The target is a DUF167 domain-containing protein from Thermithiobacillus.

Target sequence: MSQAAPAPYRWVAGDLILSVHVQPGAKRTQVAGLHAGAVKIRLQARPVEGAANAALIAFLAEQFGLPRKAVQILQGESSREKRLRLRTPAPERVAAVLQSWVLQA

Starting minibinder sequence: SKKLKKILKILKEIEQVFDRFINDKKRAVREYKERKRKAKSGGEADAAEAKLISDLNSAIMNFPLDMFLKLAAIYKVLNS

Co-folded model of the target and the binder:
């Protein structure tokens, strides 16, 4: 398990599992990088409880072409380091989104 | 040499992509054999097989995605 650096994304049984590091309070939401086992996201959200999670879910749903209910925080609800499940996103959309994030970062 | 160092790092990461695929396959098969050995019914044996197929499909989907993204990263370096 430790021979390769973990990817911040994995397909698991048709779902996409993402590891993210969230930095709330940004002027605009943007992906800052894909490294150290996480997608680093600067998130435009008010610094109030729950607002960052709602903004993150909305952003990922929009990026991957999913309804918000298909985006679920599995771990780290109260942490900046989160794992999420994206239910059955289209593989071609996943490839396009991740490529975009790699190229812009 | 900075550009070259980045490319060499990505090529090393591509080696890790192959290693991950191999390890995912080995783990899926190992876990299947254990589930099959412990199965007490045809239903449990069928479930073990279904899980193996699901695990192998995940490995098959992850490998090309990982590779595609490493190639995109090389393209970015070459065109920076």
């Amino acid at each position: 398990m430790s021979q390769a650096a973990p990817a911040p994304y994995r397909w698991v049984a048709g779902d996409l599992i993402l590891s993210v590091h969230v930095q709330p309070g940004a002027k605009r939401t943007q992906v800052a990088g894909l490294h150290a086992g996480a997608v680093k996201i600067r998130l435009q959200a008010r610094p109030v409880e729950g607002a960052a999670n709602a903004a993150l879910i909305a952003f990922l749903a929009e990026q991957f072409g999913l309804p918000r209910k298909a985006v679920q925080i599995l771990q780290g609800e109260s942490s900046r380091e989160k794992r999420l499940r994206l239910r059955t996103p289209a593989p071609e959309r996943v490839a396009a989104v991740l490529q975009s994030w790699v190229l812009q970062a | 040499s900075k550009k070259l160092k980045k490319i060499l790092k990505i090529l090393k990461e591509i080696e890790q992509v192959f290693d991950r695929f191999i390890n995912d396959k080995k783990r899926a098969v190992r876990e299947y054999k254990e589930r099959k050995r412990k199965a007490k019914s045809g239903g449990e044996a069928d479930a073990a097989e279904a899980k193996l197929i699901s695990d192998l499909n995940s490995a098959i989907m992850n490998f090309p995605l990982d590779m595609f993204l490493k190639l995109a990263a090389i393209y970015k370096v070459l065109n920076s």

All structures here, and all verdicts on whether binding rises, falls or holds, come from computation rather than measurement.

## Variant 1: position 68

Following the substitution of alanine in place of the binder's Phe68, the complex shows greatly improved predicted binding. The phenylalanine rests against the target's helical Ala95 and Gln99, whereas the alanine hydrogen-bonds to Gln99 through its backbone. Binder Leu65 also gains contact with target Val94, so removing the ring may let the binder's second helix settle better. This variant becomes the baseline.

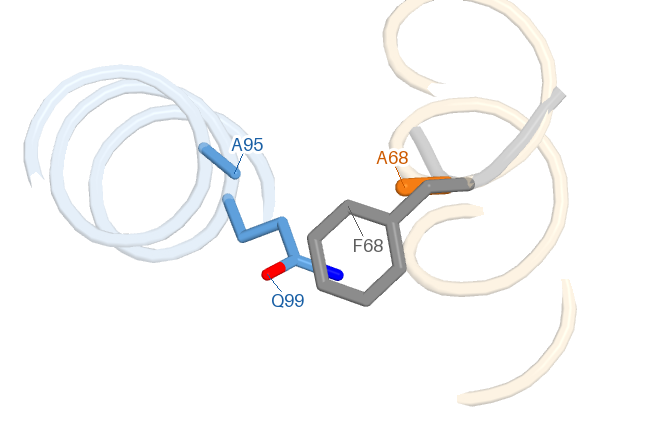
Alanine in place of Phe68 beside target Ala95 and Gln99, with the old side chain gray, the new one orange and target residues blue. Here and below, any dashes link polar atoms that lie close in one sampled model; some don't hold up in repeat predictions, and the text doesn't count them.

## Variant 2: positions 65 and 68

Should the binder carry alanine in place of Leu65 and leucine in place of Ala68, its predicted affinity falls sharply. No reliable bound arrangement emerges. In the baseline, Leu65 lies among the target's Tyr9, Val94, Ala95 and Leu98. Shortening it plausibly leaves a hydrophobic cavity, although Leu68 may share the blame.

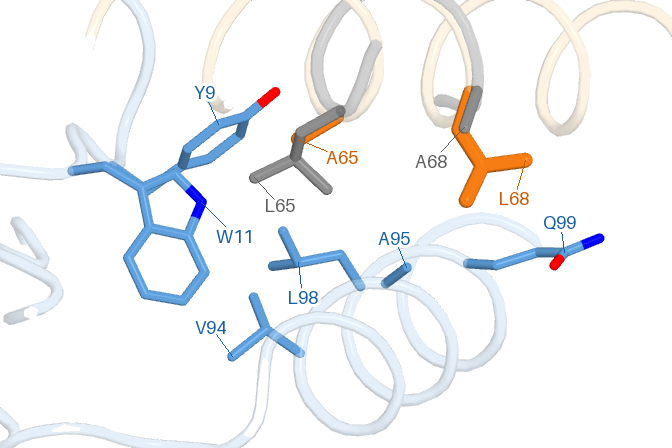
Alanine in place of Leu65 and leucine in place of Ala68, with target Tyr9, Val94, Ala95, Leu98 and Gln99.

## Variant 3: positions 54 and 73

The predicted effect of isoleucine in place of the binder's Ser54, with glutamate in place of Ala73, is an improvement. The old residues only graze the target, while Ile54 packs against its loop residue Ala13 and Glu73 against its Val102. Either longer side chain could help by burying more surface. Both enter the baseline.

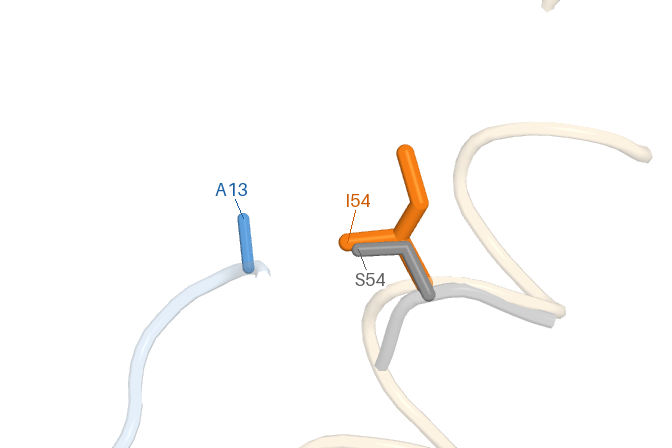
Isoleucine in place of Ser54, with target Ala13.

## Variant 4: position 68

Histidine in place of the binder's Ala68 is worth a look because it barely moves predicted binding. It meets target Ala95 and keeps a hydrogen bond to Gln99, but binder Ala72 loses contact with Gln99 and Val102. Gains and losses may cancel, and alanine stays.

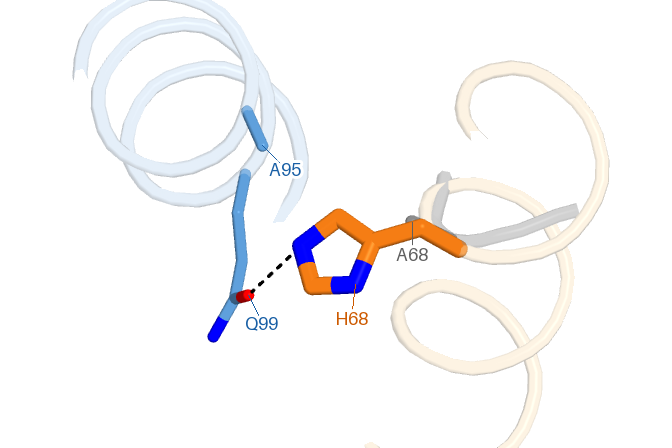
Histidine in place of Ala68, with target Ala95 and Gln99.

## Variant 5: positions 20 and 69

With leucine in place of Arg20 and phenylalanine in place of Leu69 in the binder, the complex shows greatly impaired predicted binding. Position 20, on the first helix, loses its contact with target Ala4. Phe69 keeps target Tyr9 but trades Leu98 and Gln99 for Leu34 and Val102. The rigid ring may fit poorly, though the two substitutions cannot be separated.

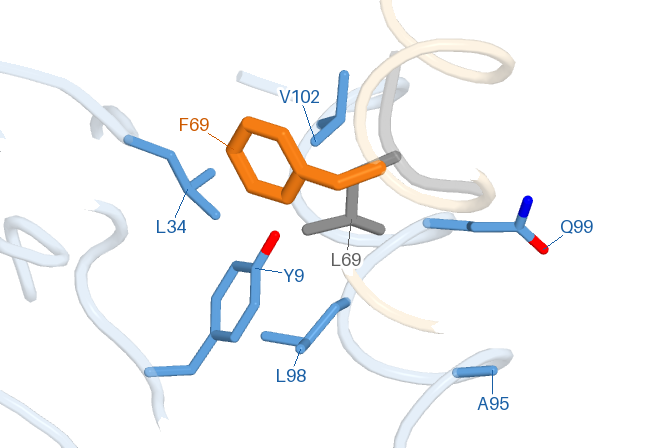
Phenylalanine in place of Leu69, with target Tyr9, Leu34, Leu98, Gln99 and Val102.

## Variant 6: position 58

Should the binder carry phenylalanine in place of Ser58, its affinity is expected to drop steeply. Serine hydrogen-bonds to the backbone of target Ala13, which phenylalanine's side chain cannot do, and the ring lies against target Arg10 instead. Binder Ile54 also loses Ala13, and binder Asp24 its salt bridge to Arg10. The site seems to need a small polar group.

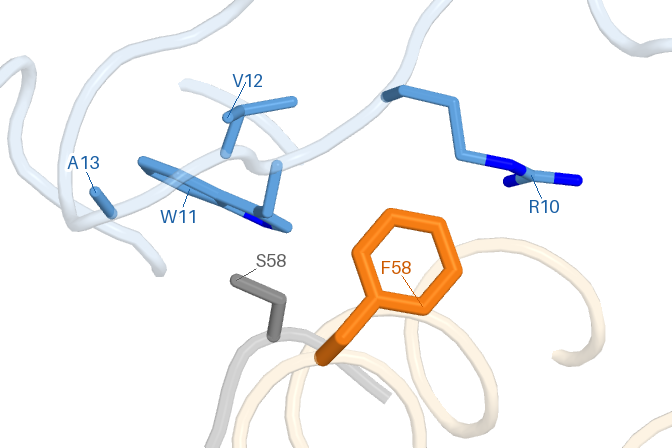
Phenylalanine in place of Ser58, with target Arg10 through Ala13.

## Variant 7: positions 75 and 76

Judged against the baseline, the predicted effect of leucine in place of the binder's Tyr75, with arginine in place of Lys76, is neutral. Position 75 only brushes target Leu103 either way. Arg76 still packs against Leu103 but lacks lysine's hydrogen bonds to the backbone of target Val102 and Ala105. Those bonds appear dispensable here, perhaps because the positive charge remains. Neither substitution is kept.

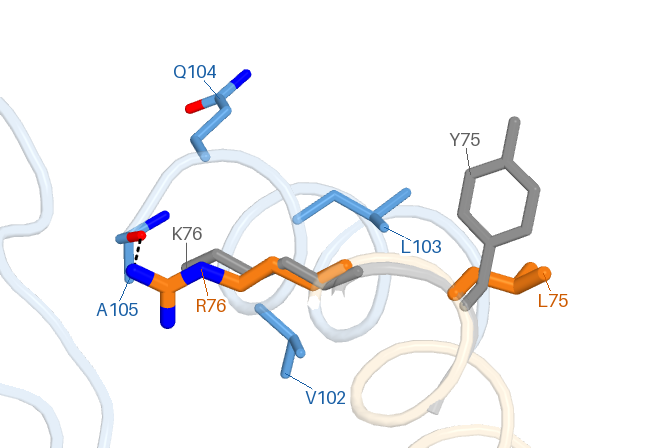
Leucine in place of Tyr75 and arginine in place of Lys76, with target Val102 through Ala105.

## Variant 8: position 20

Glutamine in place of the binder's Arg20 merits a look because it leaves predicted binding about the same. It gives up packing against target Ala4 but removes a positive charge near target Arg10. Arginine stays, yet it appears replaceable, which points toward Phe69 as the likelier problem in variant 5.

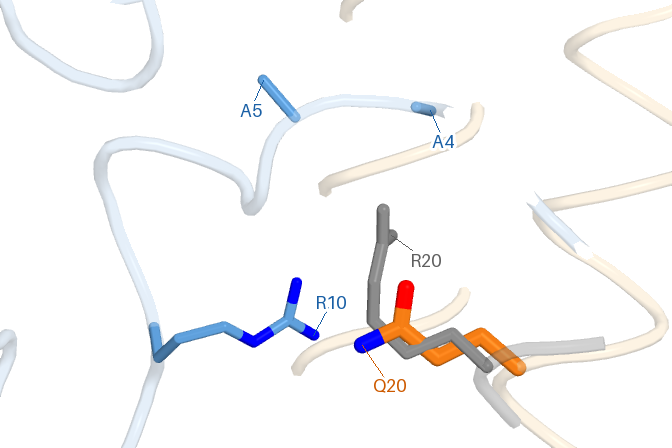
Glutamine in place of Arg20, with target Ala4, Ala5 and Arg10.

## Variant 9: positions 73 and 76

After lysine is put in place of the binder's Glu73 and phenylalanine in place of Lys76, the complex shows much weaker predicted binding. Both positions keep their packing, against target Val102 and Leu103 respectively. However, Phe76 makes no hydrogen bonds, and binder Ala72 loses target Gln99 and Val102. Since arginine manages without those bonds, lost charge at 76 or reversed charge at 73 may matter more.

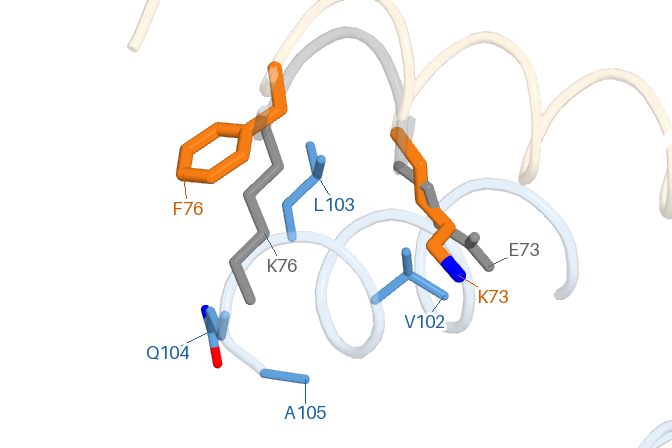
Lysine in place of Glu73 and phenylalanine in place of Lys76, with target Val102 through Ala105.

## Variant 10: positions 58 and 73

If the binder carries isoleucine in place of Ser58 and valine in place of Glu73, its predicted affinity falls far. Val73 still meets target Val102, but Ile58 merely skims target Arg10 and Trp11. The hydrogen bond to target Ala13 disappears, as does Ile54's packing there. The echo of variant 6 implicates the loss of serine without clearing Val73.

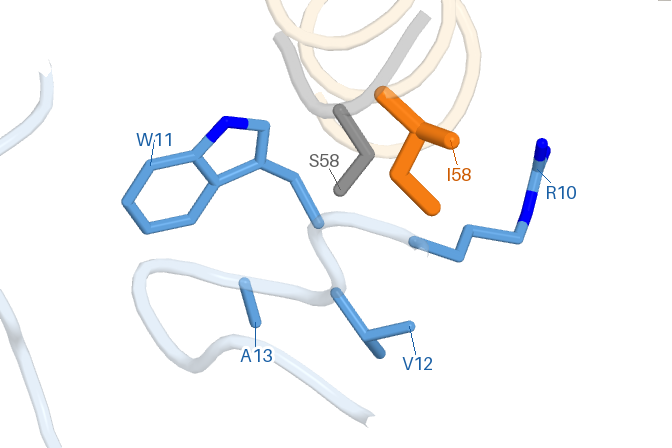
Isoleucine in place of Ser58, with target Arg10 through Ala13.

## Variant 11: positions 23 and 65

The predicted effect of lysine in place of the binder's Asn23, with phenylalanine in place of Leu65, is a large reduction. The complex cannot be modelled with confidence. Asn23 has no consistent target partner in the baseline, while Leu65 is closely surrounded, so crowding by the larger ring is the likelier cause.

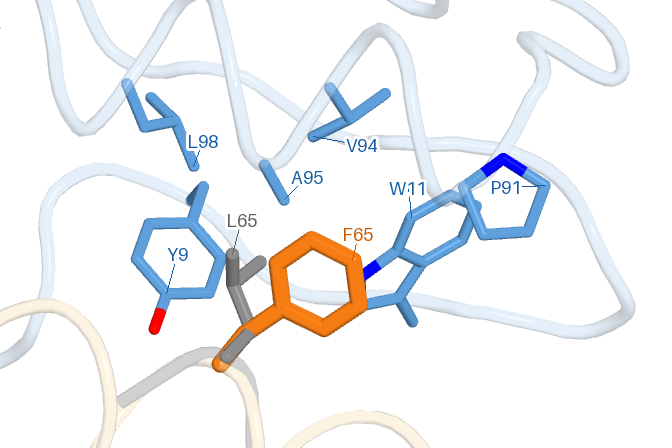
Phenylalanine in place of Leu65, with target Tyr9, Trp11, Val94, Ala95 and Leu98.

## Variant 12: positions 64 and 69

Alanine in place of the binder's Pro64, with methionine in place of Leu69, is worth a look because it improves predicted binding. Position 64 has no lasting target contact, and Met69 keeps leucine's partners, target Tyr9, Leu98 and Gln99. Binder Leu65 gains target Trp11, while Ala72 loses Val102. Removing proline may relax the helix, or flexible methionine may fit better. Both join the baseline.

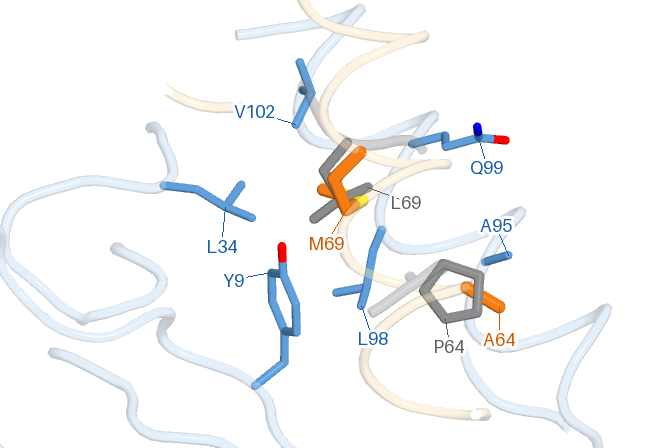
Alanine in place of Pro64 and methionine in place of Leu69, with target Tyr9, Leu98 and Gln99.

## Variant 13: positions 24 and 76

With glutamine in place of Asp24 and tryptophan in place of Lys76 in the binder, the complex shows impaired predicted binding. Gln24 cannot keep the salt bridge to target Arg10. Trp76 retains target Leu103 but loses the packing against Val102 and both hydrogen bonds. Removing either charge could be responsible.

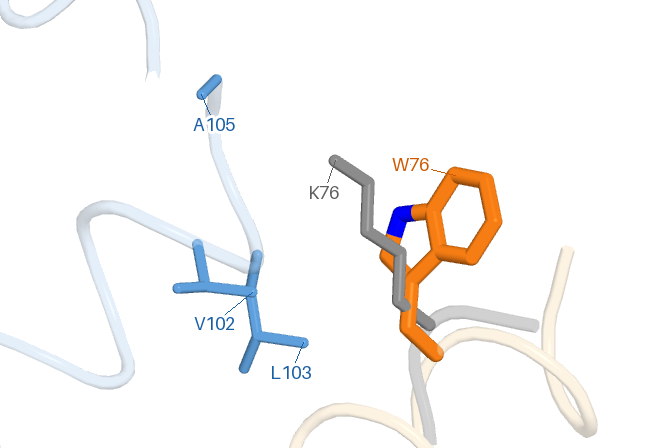
Tryptophan in place of Lys76, with target Val102, Leu103 and Ala105.

## Variant 14: position 68

Should the current baseline carry histidine in place of Ala68, its affinity is expected to hold steady. The histidine packs against target Ala95 and Gln99 and hydrogen-bonds to both. Elsewhere, binder Asp24 loses its salt bridge to target Arg10, and binder Asp66 its hydrogen bond to Tyr9. The exchange seems even, and alanine stays.

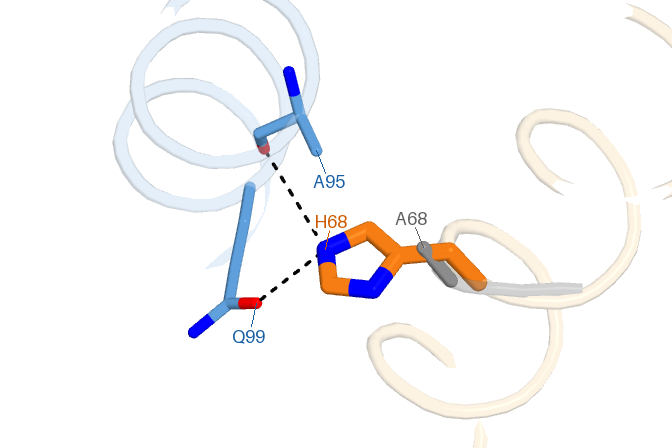
Histidine in place of Ala68, with target Ala95 and Gln99.

## Variant 15: positions 68 and 72

The predicted effect of histidine in place of the binder's Ala68, with valine in place of Ala72, is an improvement. His68 meets target Ala95 and hydrogen-bonds to Gln99. Where Ala72 reaches only Gln99, Val72 also covers the target's hydrophobic Val102 and Leu103. Histidine alone is neutral on this baseline, so valine probably supplies the gain, by itself or in concert with it. Both are carried forward.

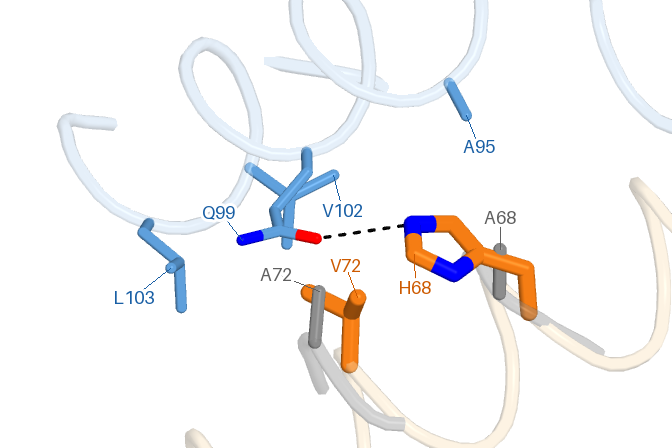
Histidine in place of Ala68 and valine in place of Ala72, with target Ala95, Gln99, Val102 and Leu103.

## Variant 16: positions 65 and 76

Lysine in place of the binder's Leu65, with glutamine in place of Lys76, merits a look because it severely impairs predicted binding. No dependable placement on the target is found. Leu65 now sits among target Tyr9, Trp11, Val94, Ala95 and Leu98, where burying a charge is probably costly. Losing the charge at 76 may add to the damage.

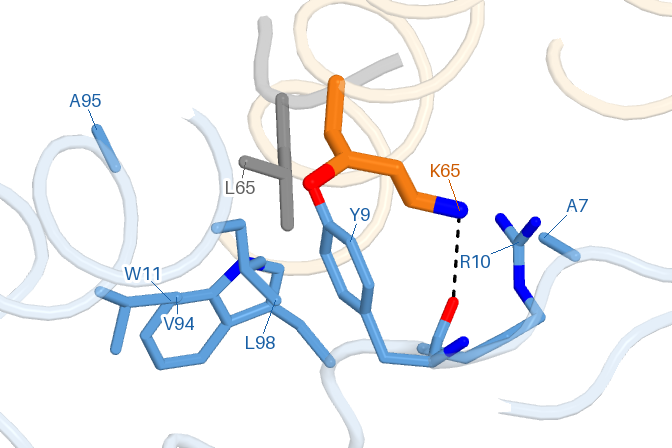
Lysine in place of Leu65, with target Tyr9, Trp11, Val94, Ala95 and Leu98.

## Variant 17: position 62

Following the substitution of isoleucine in place of the binder's Asn62, the complex shows greatly impaired predicted binding. Its geometry becomes uncertain. Asparagine lies against the target's strand at Arg10 and Trp11 and hydrogen-bonds to the Trp11 backbone. Isoleucine is similar in size but branched and nonpolar, so it probably leaves that backbone without a partner.

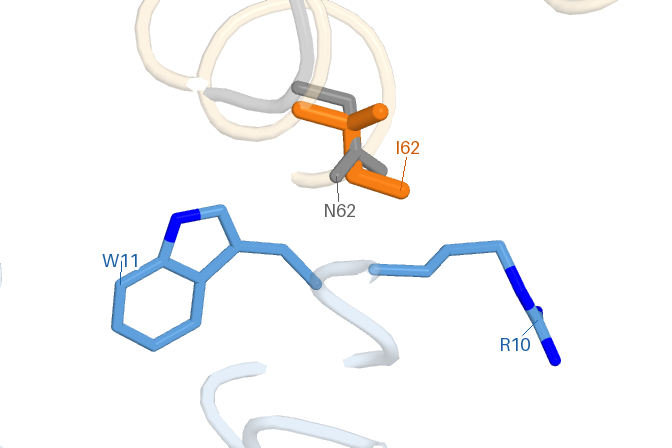
Isoleucine in place of Asn62, laid onto the earlier design's pose, with target Arg10 and Trp11.

## What the target wants

The best design is variant 15, with a confidently modelled interface and far better predicted binding than the start. Its substitutions are Ile54, Ala64, His68, Met69, Val72 and Glu73.

Final sequence: SKKLKKILKILKEIEQVFDRFINDKKRAVREYKERKRKAKSGGEADAAEAKLIIDLNSAIMNFALDMHMKLVEIYKVLNS

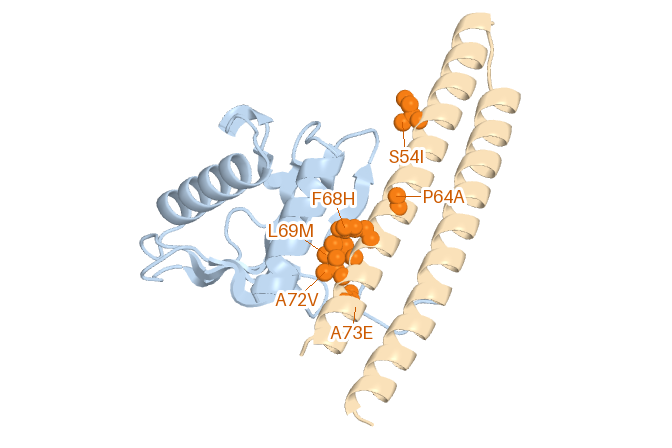
The whole final complex, with the target pale blue, the binder pale orange and side chains that differ from the start as orange spheres.

The predictions favor a binder helix that pairs hydrophobic packing with hydrogen bonds to the target's backbone. Ser58 and Asn62 supply those bonds at target Ala13 and Trp11, and nonpolar replacements fare badly. Ile54 and Met61 pack alongside them. Leucine suits the hydrophobic center at binder position 65, where smaller, aromatic and charged replacements all do poorly, though each comes with a second substitution.

Farther along the binder, the predictions favor alanine or histidine over phenylalanine at 68, a flexible aliphatic chain at 69, and valine at 72 against target Val102 and Leu103. Less certainly, they favor glutamate at 73, a positive side chain at 76 and no proline at 64. Positions 20 and 75 show some tolerance. Large aromatic side chains are best avoided at 58 and 68, and probably at 65, 69 and 76.